Mutating a nanobody against an AMP-dependent synthetase and ligase

The target, an AMP-dependent synthetase and ligase from Nitrosopumilales (possibly one domain of it), has this sequence: MLSYLNKKISDAASIAIPDDITGEAIVVFFVSDVSEKLPVSEISDYVAEKIGKLARPKLLFQLSDLPKTRTGKIMRRLLKSKLLGDDLGDLSSLENPDVLDEIEKLS

The starting binder is a nanobody of 117 residues: DVQLVESGGGVVQPGGSLRLSCVASGYTFSLAYMGWYRQAPGKEREKVAHIIVGGITGYADSAKGRFTISRDESKNTVYLQMNSLRPEDTAAYYCRAQPEYQIEGYWGQGTLVTVSS

A model of the two together, with the target as the first chain:
Amino acid sequence: MLSYLNKKISDAASIAIPDDITGEAIVVFFVSDVSEKLPVSEISDYVAEKIGKLARPKLLFQLSDLPKTRTGKIMRRLLKSKLLGDDLGDLSSLENPDVLDEIEKLS
Amino acid sequence: DVQLVESGGGVVQPGGSLRLSCVASGYTFSLAYMGWYRQAPGKEREKVAHIIVGGITGYADSAKGRFTISRDESKNTVYLQMNSLRPEDTAAYYCRAQPEYQIEGYWGQGTLVTVSS
């Protein structure tokens, strides 16, 4: 039995934002449909495997889905813009606009 | 672990101002995310403002231009300055904090703001 078949995280994205102390802070947004608490190490392992090696994420947010284009490309700029309080710009390629309301609430 | 205590709520007339405070204690890492949320009777809780690492702030549309979030790291305190208050700002206001390198956020017990003439 392969251990990755027990993964509880179905998708993730990372962005970098400015940080006064370390220069940059890594923020991870992840998708999970399990109700149980997920350890940070499990999320970090998923991100390292799927996206590539990262510094330890300073912030982690769970979402029901990530903002995507029709072809499934993750629109990281929207995640970053929401955190930074910036205008979202052109949304014409955004396939799943309902996710923006969830990002706005960041729980 | 982390304990958050809000204060500064009260009753105020429309057009008035209040300053909310949230004091955090019981943690070993810096708080990478702090935010103010509110819940009016019969409504879902909504974000009002947040402040994250680097001093970056974000506001809900309903708060922009009237509310200001700030933090004093030396006192482990986050503030919400609320100006030009309206009756629709009446709600319980909650502080939320998320320490560095953790998924879990911590909530305060809330402070009540009532705006009525």

The site centers on the target's strand residues Leu59 to Phe61 and the preceding loop, Arg56 to Lys58. The nanobody's CDR3 loop lies along this stretch and reaches a hydrophobic patch around target Phe30. CDR2 covers target Ile17, Pro18, Leu83 and Leu84, CDR1 meets target Leu59 and Phe61, and the framework contacts the target's C-terminal end.

All structures and outcomes here are model predictions, not experimental results. Numbering is sequential along each chain, rather than by an antibody scheme. Every mutation is in the binder, and each variant is made from and compared with the current lead, initially the starting design.

1. Is the Val53→Ala variant a predicted gain, a loss, or neutral for binding? Neutral. In CDR2, Val53 rests against target Ile17 and Lys58, whereas the smaller alanine only grazes Lys58. Binder Ile56 picks up target Ile17 and binder Tyr33 picks up target Leu59, which may offset the missing methyl groups. The starting design remains the lead.

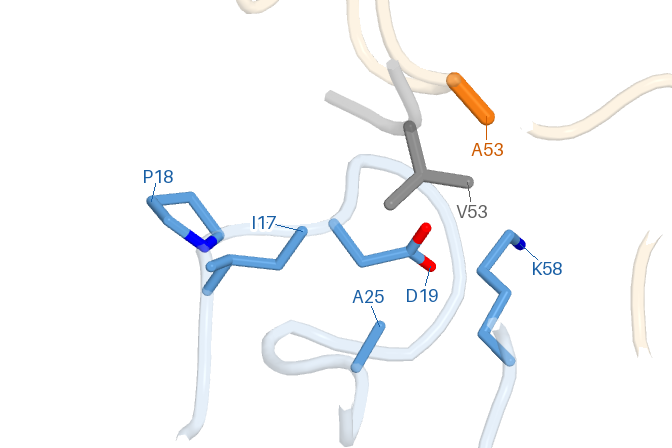
Val53→Ala near target Ile17 and Lys58, with the old side chain gray, the new one orange and target residues blue. Each close-up shows one of several predicted models, with close polar atoms joined by dashes; the description keeps to bonds found in a majority of the models.

2. With Val53→Asn, Gly54→Gln and Thr57→Asp, is the binder expected to hold onto the target as well as before? Yes, about as well. Asn53 trades valine's packing for hydrogen bonds to target Asp19 and Lys58, suggesting that this spot accepts polar as well as nonpolar partners. Gln54 only brushes target Asp20, and Asp57 stays as peripheral as the threonine. The lead is unchanged.

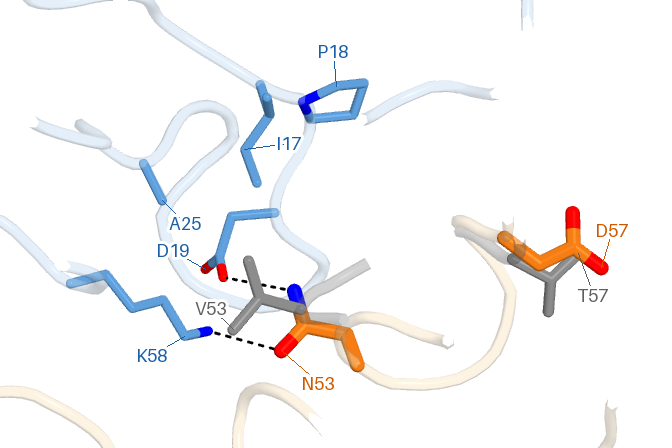
Val53→Asn and Thr57→Asp, with target Ile17, Asp19 and Lys58.

3. Is predicted binding preserved in the variant with Val53→Arg and Thr57→Pro? No, it is greatly reduced, and no reliable complex emerges. Arginine puts a long, positive side chain where valine meets target Ile17 and the likewise positive Lys58. Thr57 hardly contacts the target, but proline could distort the CDR2 backbone. Either mutation might be responsible.

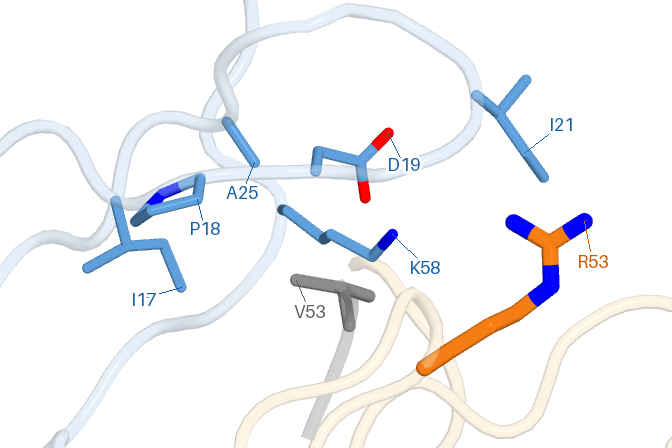
Val53→Arg, with target Ile17, Asp19 and Lys58.

4. Do His50→Leu, Ile52→Met and Ile103→Val add up to a predicted gain, a loss, or no change? A large loss, with the binder's placement uncertain. Leucine cannot make His50's hydrogen bond to the backbone of target Leu83. Methionine is more flexible than Ile52, which nestles among target Ile17, Leu59 and Leu83, and valine shortens the CDR3 side chain at the Phe30 patch. This variant cannot separate the three effects.

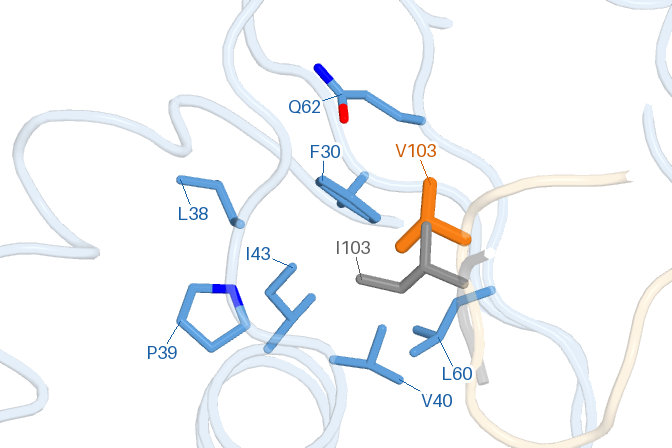
Ile103→Val, with target Phe30, Leu38, Val40, Ile43 and Leu60.

5. With Ile103→Val alone, does the modelled binder hold on as well as before? Yes, and even better. Isoleucine touches target Phe30, Leu38, Val40, Ile43 and Leu60, while valine keeps only Phe30 and Leu60. Fewer contacts do not explain an improvement, though a smaller side chain may let the loop settle more easily. This variant becomes the current lead, and it points to the CDR2 mutations as the likelier problem in variant 4.

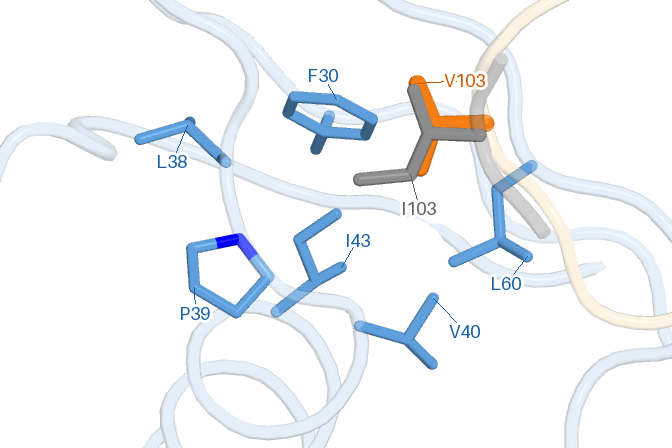
Ile103→Val beside target Phe30, Leu38, Val40, Ile43 and Leu60.

6. Does predicted binding survive Tyr33→Arg, Thr57→Ser and Tyr101→Phe? No, it falls sharply, leaving no dependable pose. In CDR1, Tyr33 lies against target Phe61, an aromatic pairing that arginine would replace with a charged group. In CDR3, Tyr101 lies along target Arg56, Pro57 and Lys58 and makes a backbone hydrogen bond with Lys58. Phenylalanine removes only its hydroxyl, and Ser57 is peripheral, so Arg33 is a plausible but unproven cause.

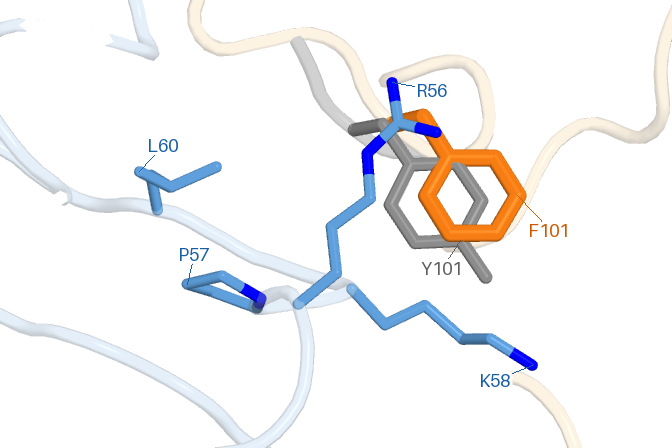
Tyr101→Phe, laid onto the earlier design's pose, with target Arg56, Pro57 and Lys58.

7. Is the variant with Thr57→Leu and Tyr101→Leu a computed gain, a loss, or neutral? A large loss, and the model cannot place the binder with confidence. Leucine lacks the broad, flat ring that Tyr101 lays against the target's Arg56 to Lys58 loop. Since Thr57 contributes little direct contact, the missing ring seems the more likely cause.

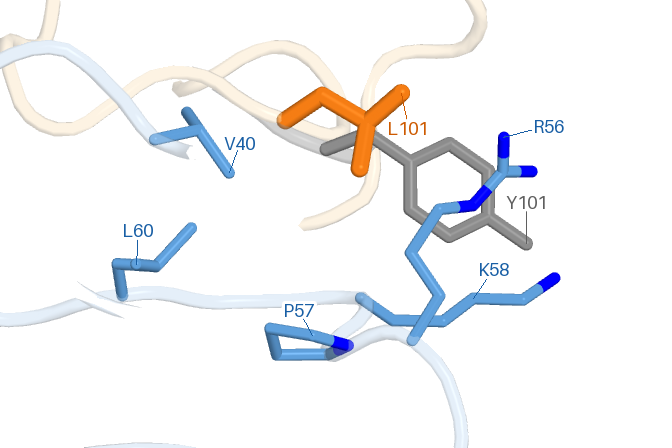
Tyr101→Leu, with target Arg56, Pro57, Lys58 and Leu60.

8. Should a binder carrying Tyr33→Glu, Glu100→Phe and Tyr101→Phe hold on as well as the current lead? No, it is predicted to hold far less well, without a settled binding position. Glu33 puts a negative charge where a ring meets target Phe61. Phe100 cannot form Glu100's salt bridge with target Lys58, and position 101 again loses its hydroxyl. Any of these could contribute.

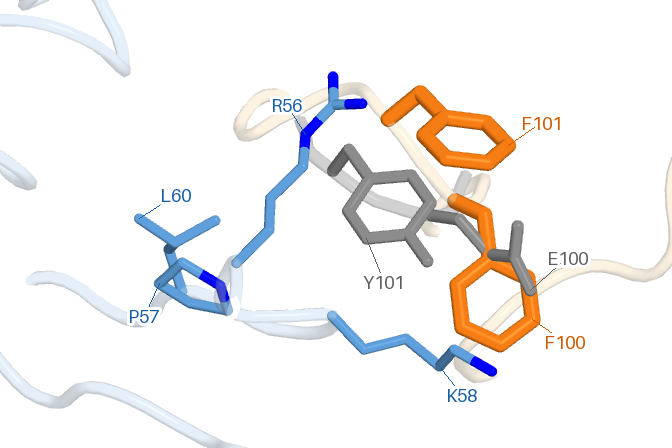
Tyr101→Phe and Glu100→Phe, laid onto the earlier design's pose, with target Arg56, Pro57 and Lys58.

9. Is modelled binding preserved with Tyr33→Thr, Arg96→Lys and Pro99→Ile? No, it is much reduced, and the pose is unreliable. Threonine is probably too short to cover target Phe61 as tyrosine does. In the current lead, Arg96 only skims target Leu106 and Ser107, and Pro99 skims target Lys58, although replacing a rigid proline could loosen CDR3.

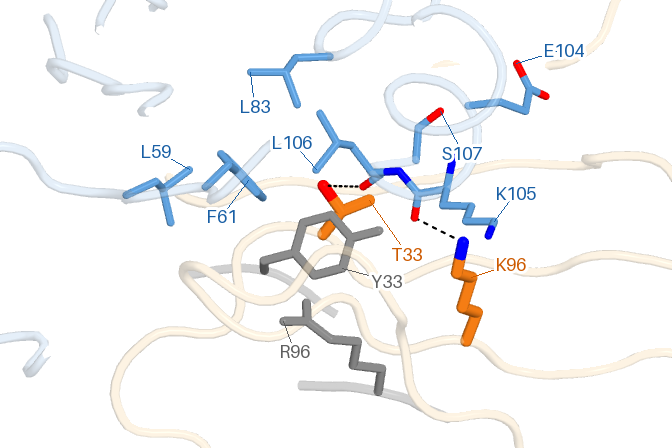
Tyr33→Thr and Arg96→Lys, with target Phe61, Leu106 and Ser107.

10. Gain, loss, or neutral: what is predicted for Ile52→Pro with Gly58→Asp? A large loss, with no convincing complex. Proline would constrain the backbone and withdraw much of Ile52's reach toward target Ile17, Leu59 and Leu83. Aspartate adds bulk and charge where glycine just meets target Gly85. Both mutations could disturb how CDR2 sits.

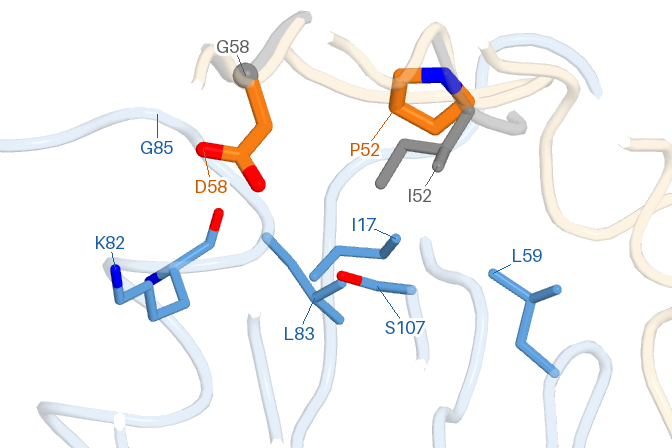
Ile52→Pro and Gly58→Asp, laid onto the earlier design's pose, with target Ile17, Leu59, Leu83 and Gly85.

11. Is the variant with Ile52→Leu and Tyr101→Leu expected to keep its hold? No, it holds far less well, and its orientation is uncertain. Leu52 is as hydrophobic as isoleucine but branches differently, which may matter between target Ile17, Leu59 and Leu83. However, Leu101 again removes the ring from the target's Arg56 to Lys58 loop, so the result says little about position 52 alone.

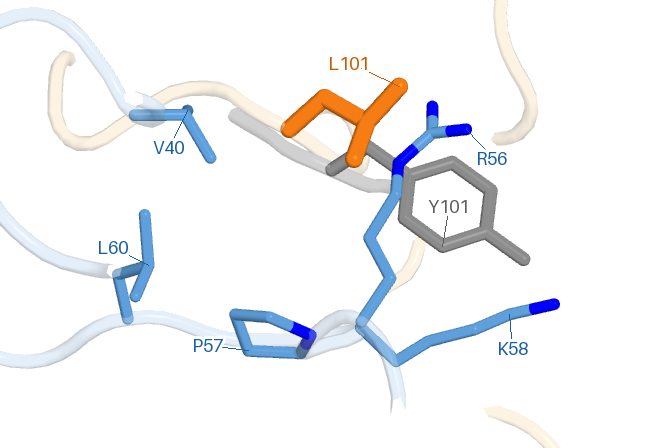
Tyr101→Leu, with target Val40, Arg56, Pro57 and Lys58.

12. Is predicted binding preserved in the Gln98→Val variant? No, it is greatly reduced, and no trustworthy pose remains. In CDR3, Gln98 hydrogen-bonds to the backbone of target Leu60, which valine's short, nonpolar side chain cannot do. This mutation stands alone, so the loss belongs to position 98, and the missing bond is its likeliest explanation.

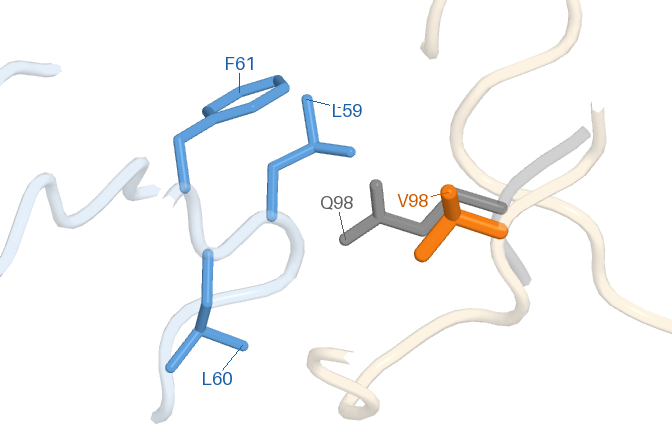
Gln98→Val, with target Leu59, Leu60 and Phe61.

13. Does the model make Gly54→Phe with Glu100→Tyr a gain, a loss, or neutral? A large loss, with no well-defined complex. Gly54 lightly touches target Pro18, Asp19 and Asp20, where a large hydrophobic ring may be hard to accommodate. Tyr100 gives up the charge pairing with target Lys58. Their shares of the loss are unknown.

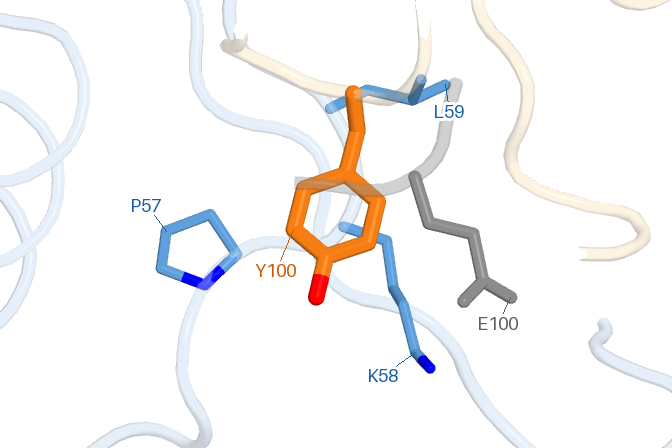
Glu100→Tyr, with target Pro57, Lys58 and Leu59.

14. With Gly55→Asn and Gly58→Ala, is the binder predicted to hold on as well as before? Yes, and far better. Position 55 goes from no steady contact to brushing target Asp20, and Ala58 extends a light touch on target Gly85 to Lys82 and Leu83. Elsewhere, binder Tyr33 now rests on target Leu106, and binder Arg96 hydrogen-bonds to that residue's backbone. The mutated residues' own contacts seem too light to explain so much, so replacing flexible glycines may be steadying CDR2. Both mutations pass into the new lead.

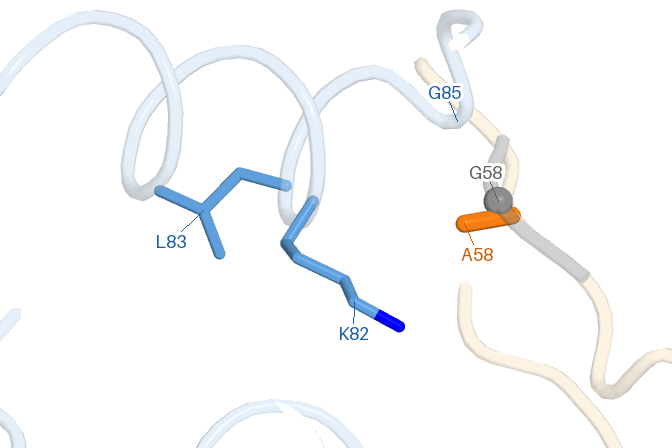
Gly58→Ala, with target Lys82, Leu83 and Gly85.

15. Does computed binding hold up under Tyr33→Arg, Ile56→Val and Pro99→Gly? No, it drops steeply, and the binder shifts. Arg33 exchanges packing on target Phe61 and Leu106 for hydrogen bonds to the backbone of Leu106 and Ser107. Val56 keeps target Pro18 but loses Ile17 and Leu84, and Gly99 has no steady contact. Binder Glu44 also loses its salt bridge to target Lys105. The new hydrogen bonds apparently cannot make up for what is lost.

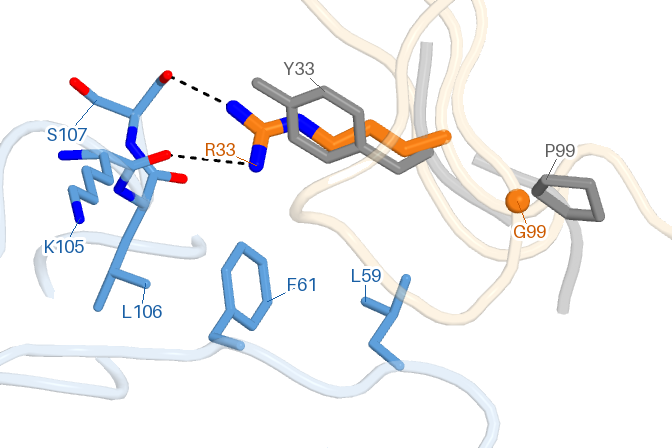
Tyr33→Arg and Pro99→Gly, with target Phe61, Leu106 and Ser107.

16. Are Asn55→Asp, Ile56→Asn and Glu100→Lys together a predicted gain, a loss, or neutral? Neutral. Asp55 loses the light contact with target Asp20. Asn56 gives up packing on target Ile17 and Pro18, but hydrogen-bonds to the Pro18 backbone and still touches Leu84. Lys100 brings a like charge close to target Lys58, where Glu100 now only packs. Favorable and unfavorable effects may cancel, but an acid at position 100 appears dispensable. The current lead stays.

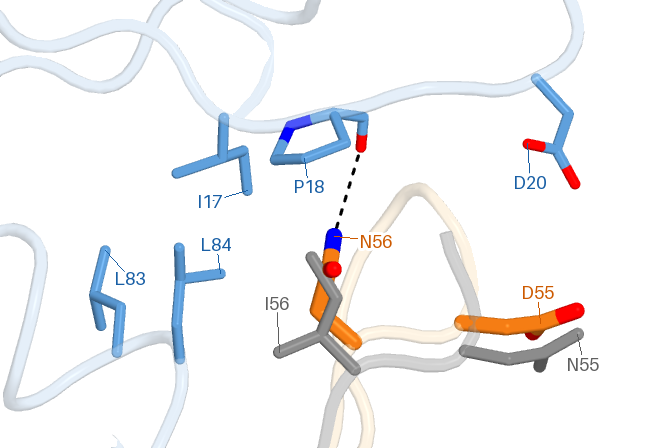
Ile56→Asn and Asn55→Asp, with target Pro18, Asp20 and Leu84.

17. Is the variant with Gly54→Phe and Ala58→Met expected to hold on as well as the current lead? No, it holds far less well. Phe54 gains packing on target Ile17, Asp19, Thr22, Glu24 and Ala25, while Met58 presses on Gly85 alone. Yet binder Ile52 and Val53 both lose target Ile17, and binder Tyr33 loses target Leu106. The added bulk seems to displace contacts more useful than those it creates.

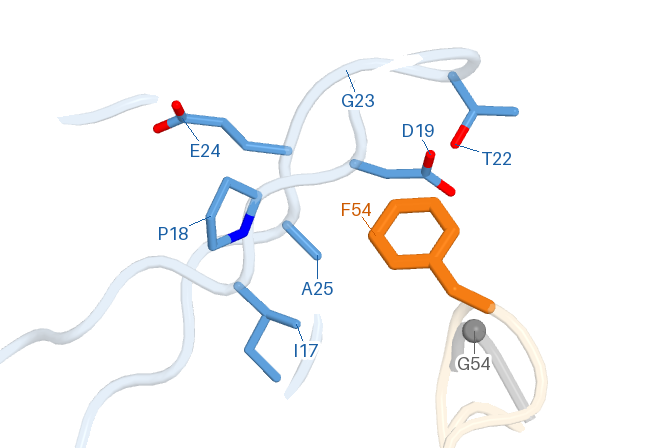
Gly54→Phe, with target Ile17, Asp19, Thr22, Glu24 and Ala25.

18. Is predicted binding preserved with Phe29→Gly, Val53→Pro and Ile56→Asn? Preserved and improved. Val53 packs only on target Ile17 in the current lead, whereas Pro53 also reaches Ala25 and Leu59. Asn56 again trades some hydrophobic packing for a hydrogen bond to the target Pro18 backbone, and Gly29 drops a faint CDR1 contact with target Arg56. Proline's compact, rigid ring may suit this surface, but no mutation here is isolated. All three enter the new lead.

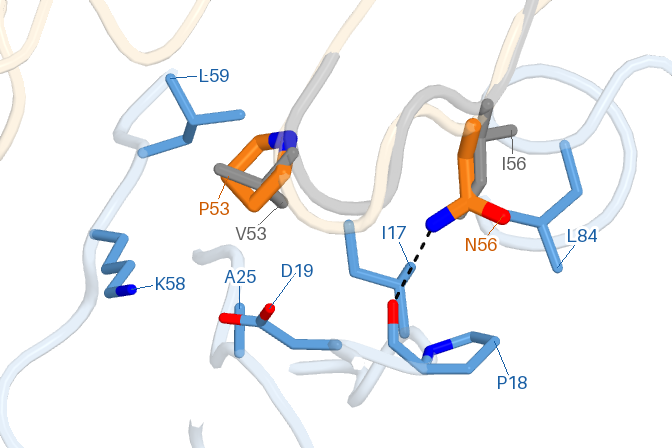
Val53→Pro and Ile56→Asn, with target Ile17, Pro18, Ala25, Leu59 and Leu84.

19. Is the variant with Arg96→Tyr, Gln98→Tyr and Tyr101→Val a predicted gain, a loss, or neutral? A large loss. Tyr96 still touches target Ser107 but loses the hydrogen bond to Leu106. Tyr98 packs on target Leu59, Phe61 and Ser107 instead of bonding to Leu60. Val101 leaves the target's Arg56 to Lys58 loop for Phe30, Val40 and Leu60, and binder Pro53 loses target Ile17 and Ala25. Although binder Glu100 gains a backbone bond to target Leu60, the rearrangement seems a poor substitute for the original hydrogen bonds.

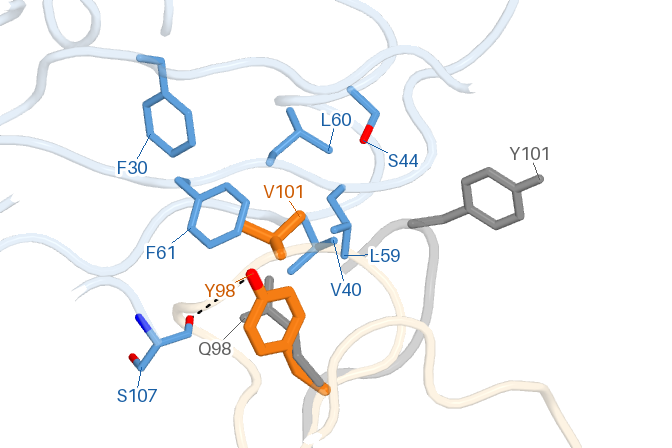
Tyr101→Val and Gln98→Tyr, with the old binder laid onto the new pose, beside target Phe30, Val40, Leu59, Leu60 and Phe61.

The best design is variant 18, which carries Phe29→Gly, Val53→Pro, Gly55→Asn, Ile56→Asn, Gly58→Ala and Ile103→Val. It is predicted to bind far better than the starting design, with a confidently modelled interface.

Its sequence is: DVQLVESGGGVVQPGGSLRLSCVASGYTGSLAYMGWYRQAPGKEREKVAHIIPGNNTAYADSAKGRFTISRDESKNTVYLQMNSLRPEDTAAYYCRAQPEYQVEGYWGQGTLVTVSS

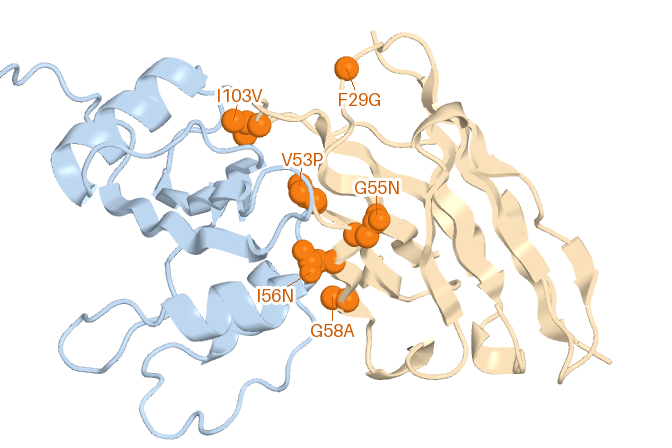
The whole final complex, with the target pale blue, the binder pale orange and side chains that differ from the start as orange spheres.

What does this target want from a binder? The predictions favor hydrogen bonds to its exposed backbone, surrounded by well-fitted hydrophobic contacts. The clearest case is binder Gln98, bonding to target Leu60. Binder His50, Asn56 and Arg96 similarly engage the backbone of target Leu83, Pro18 and Leu106, while framework Tyr37, Glu44 and Lys47 hold the target's C-terminal end.

For packing, the predictions favor keeping binder Tyr33 on target Phe61, Tyr101 along the target's Arg56 to Lys58 loop, and Ile52 among target Ile17, Leu59 and Leu83. Every variant that replaces one of these fares much worse, though always alongside other mutations. Compact side chains suit the surrounding positions: valine at 103 against target Phe30, proline at 53 against target Ile17, and alanine at 58, introduced together with asparagine at 55.

The predictions argue against bulky side chains at binder positions 54 and 58, against losing the tyrosines at 33 and 101, and above all against trading Gln98's hydrogen bond for a hydrophobic side chain.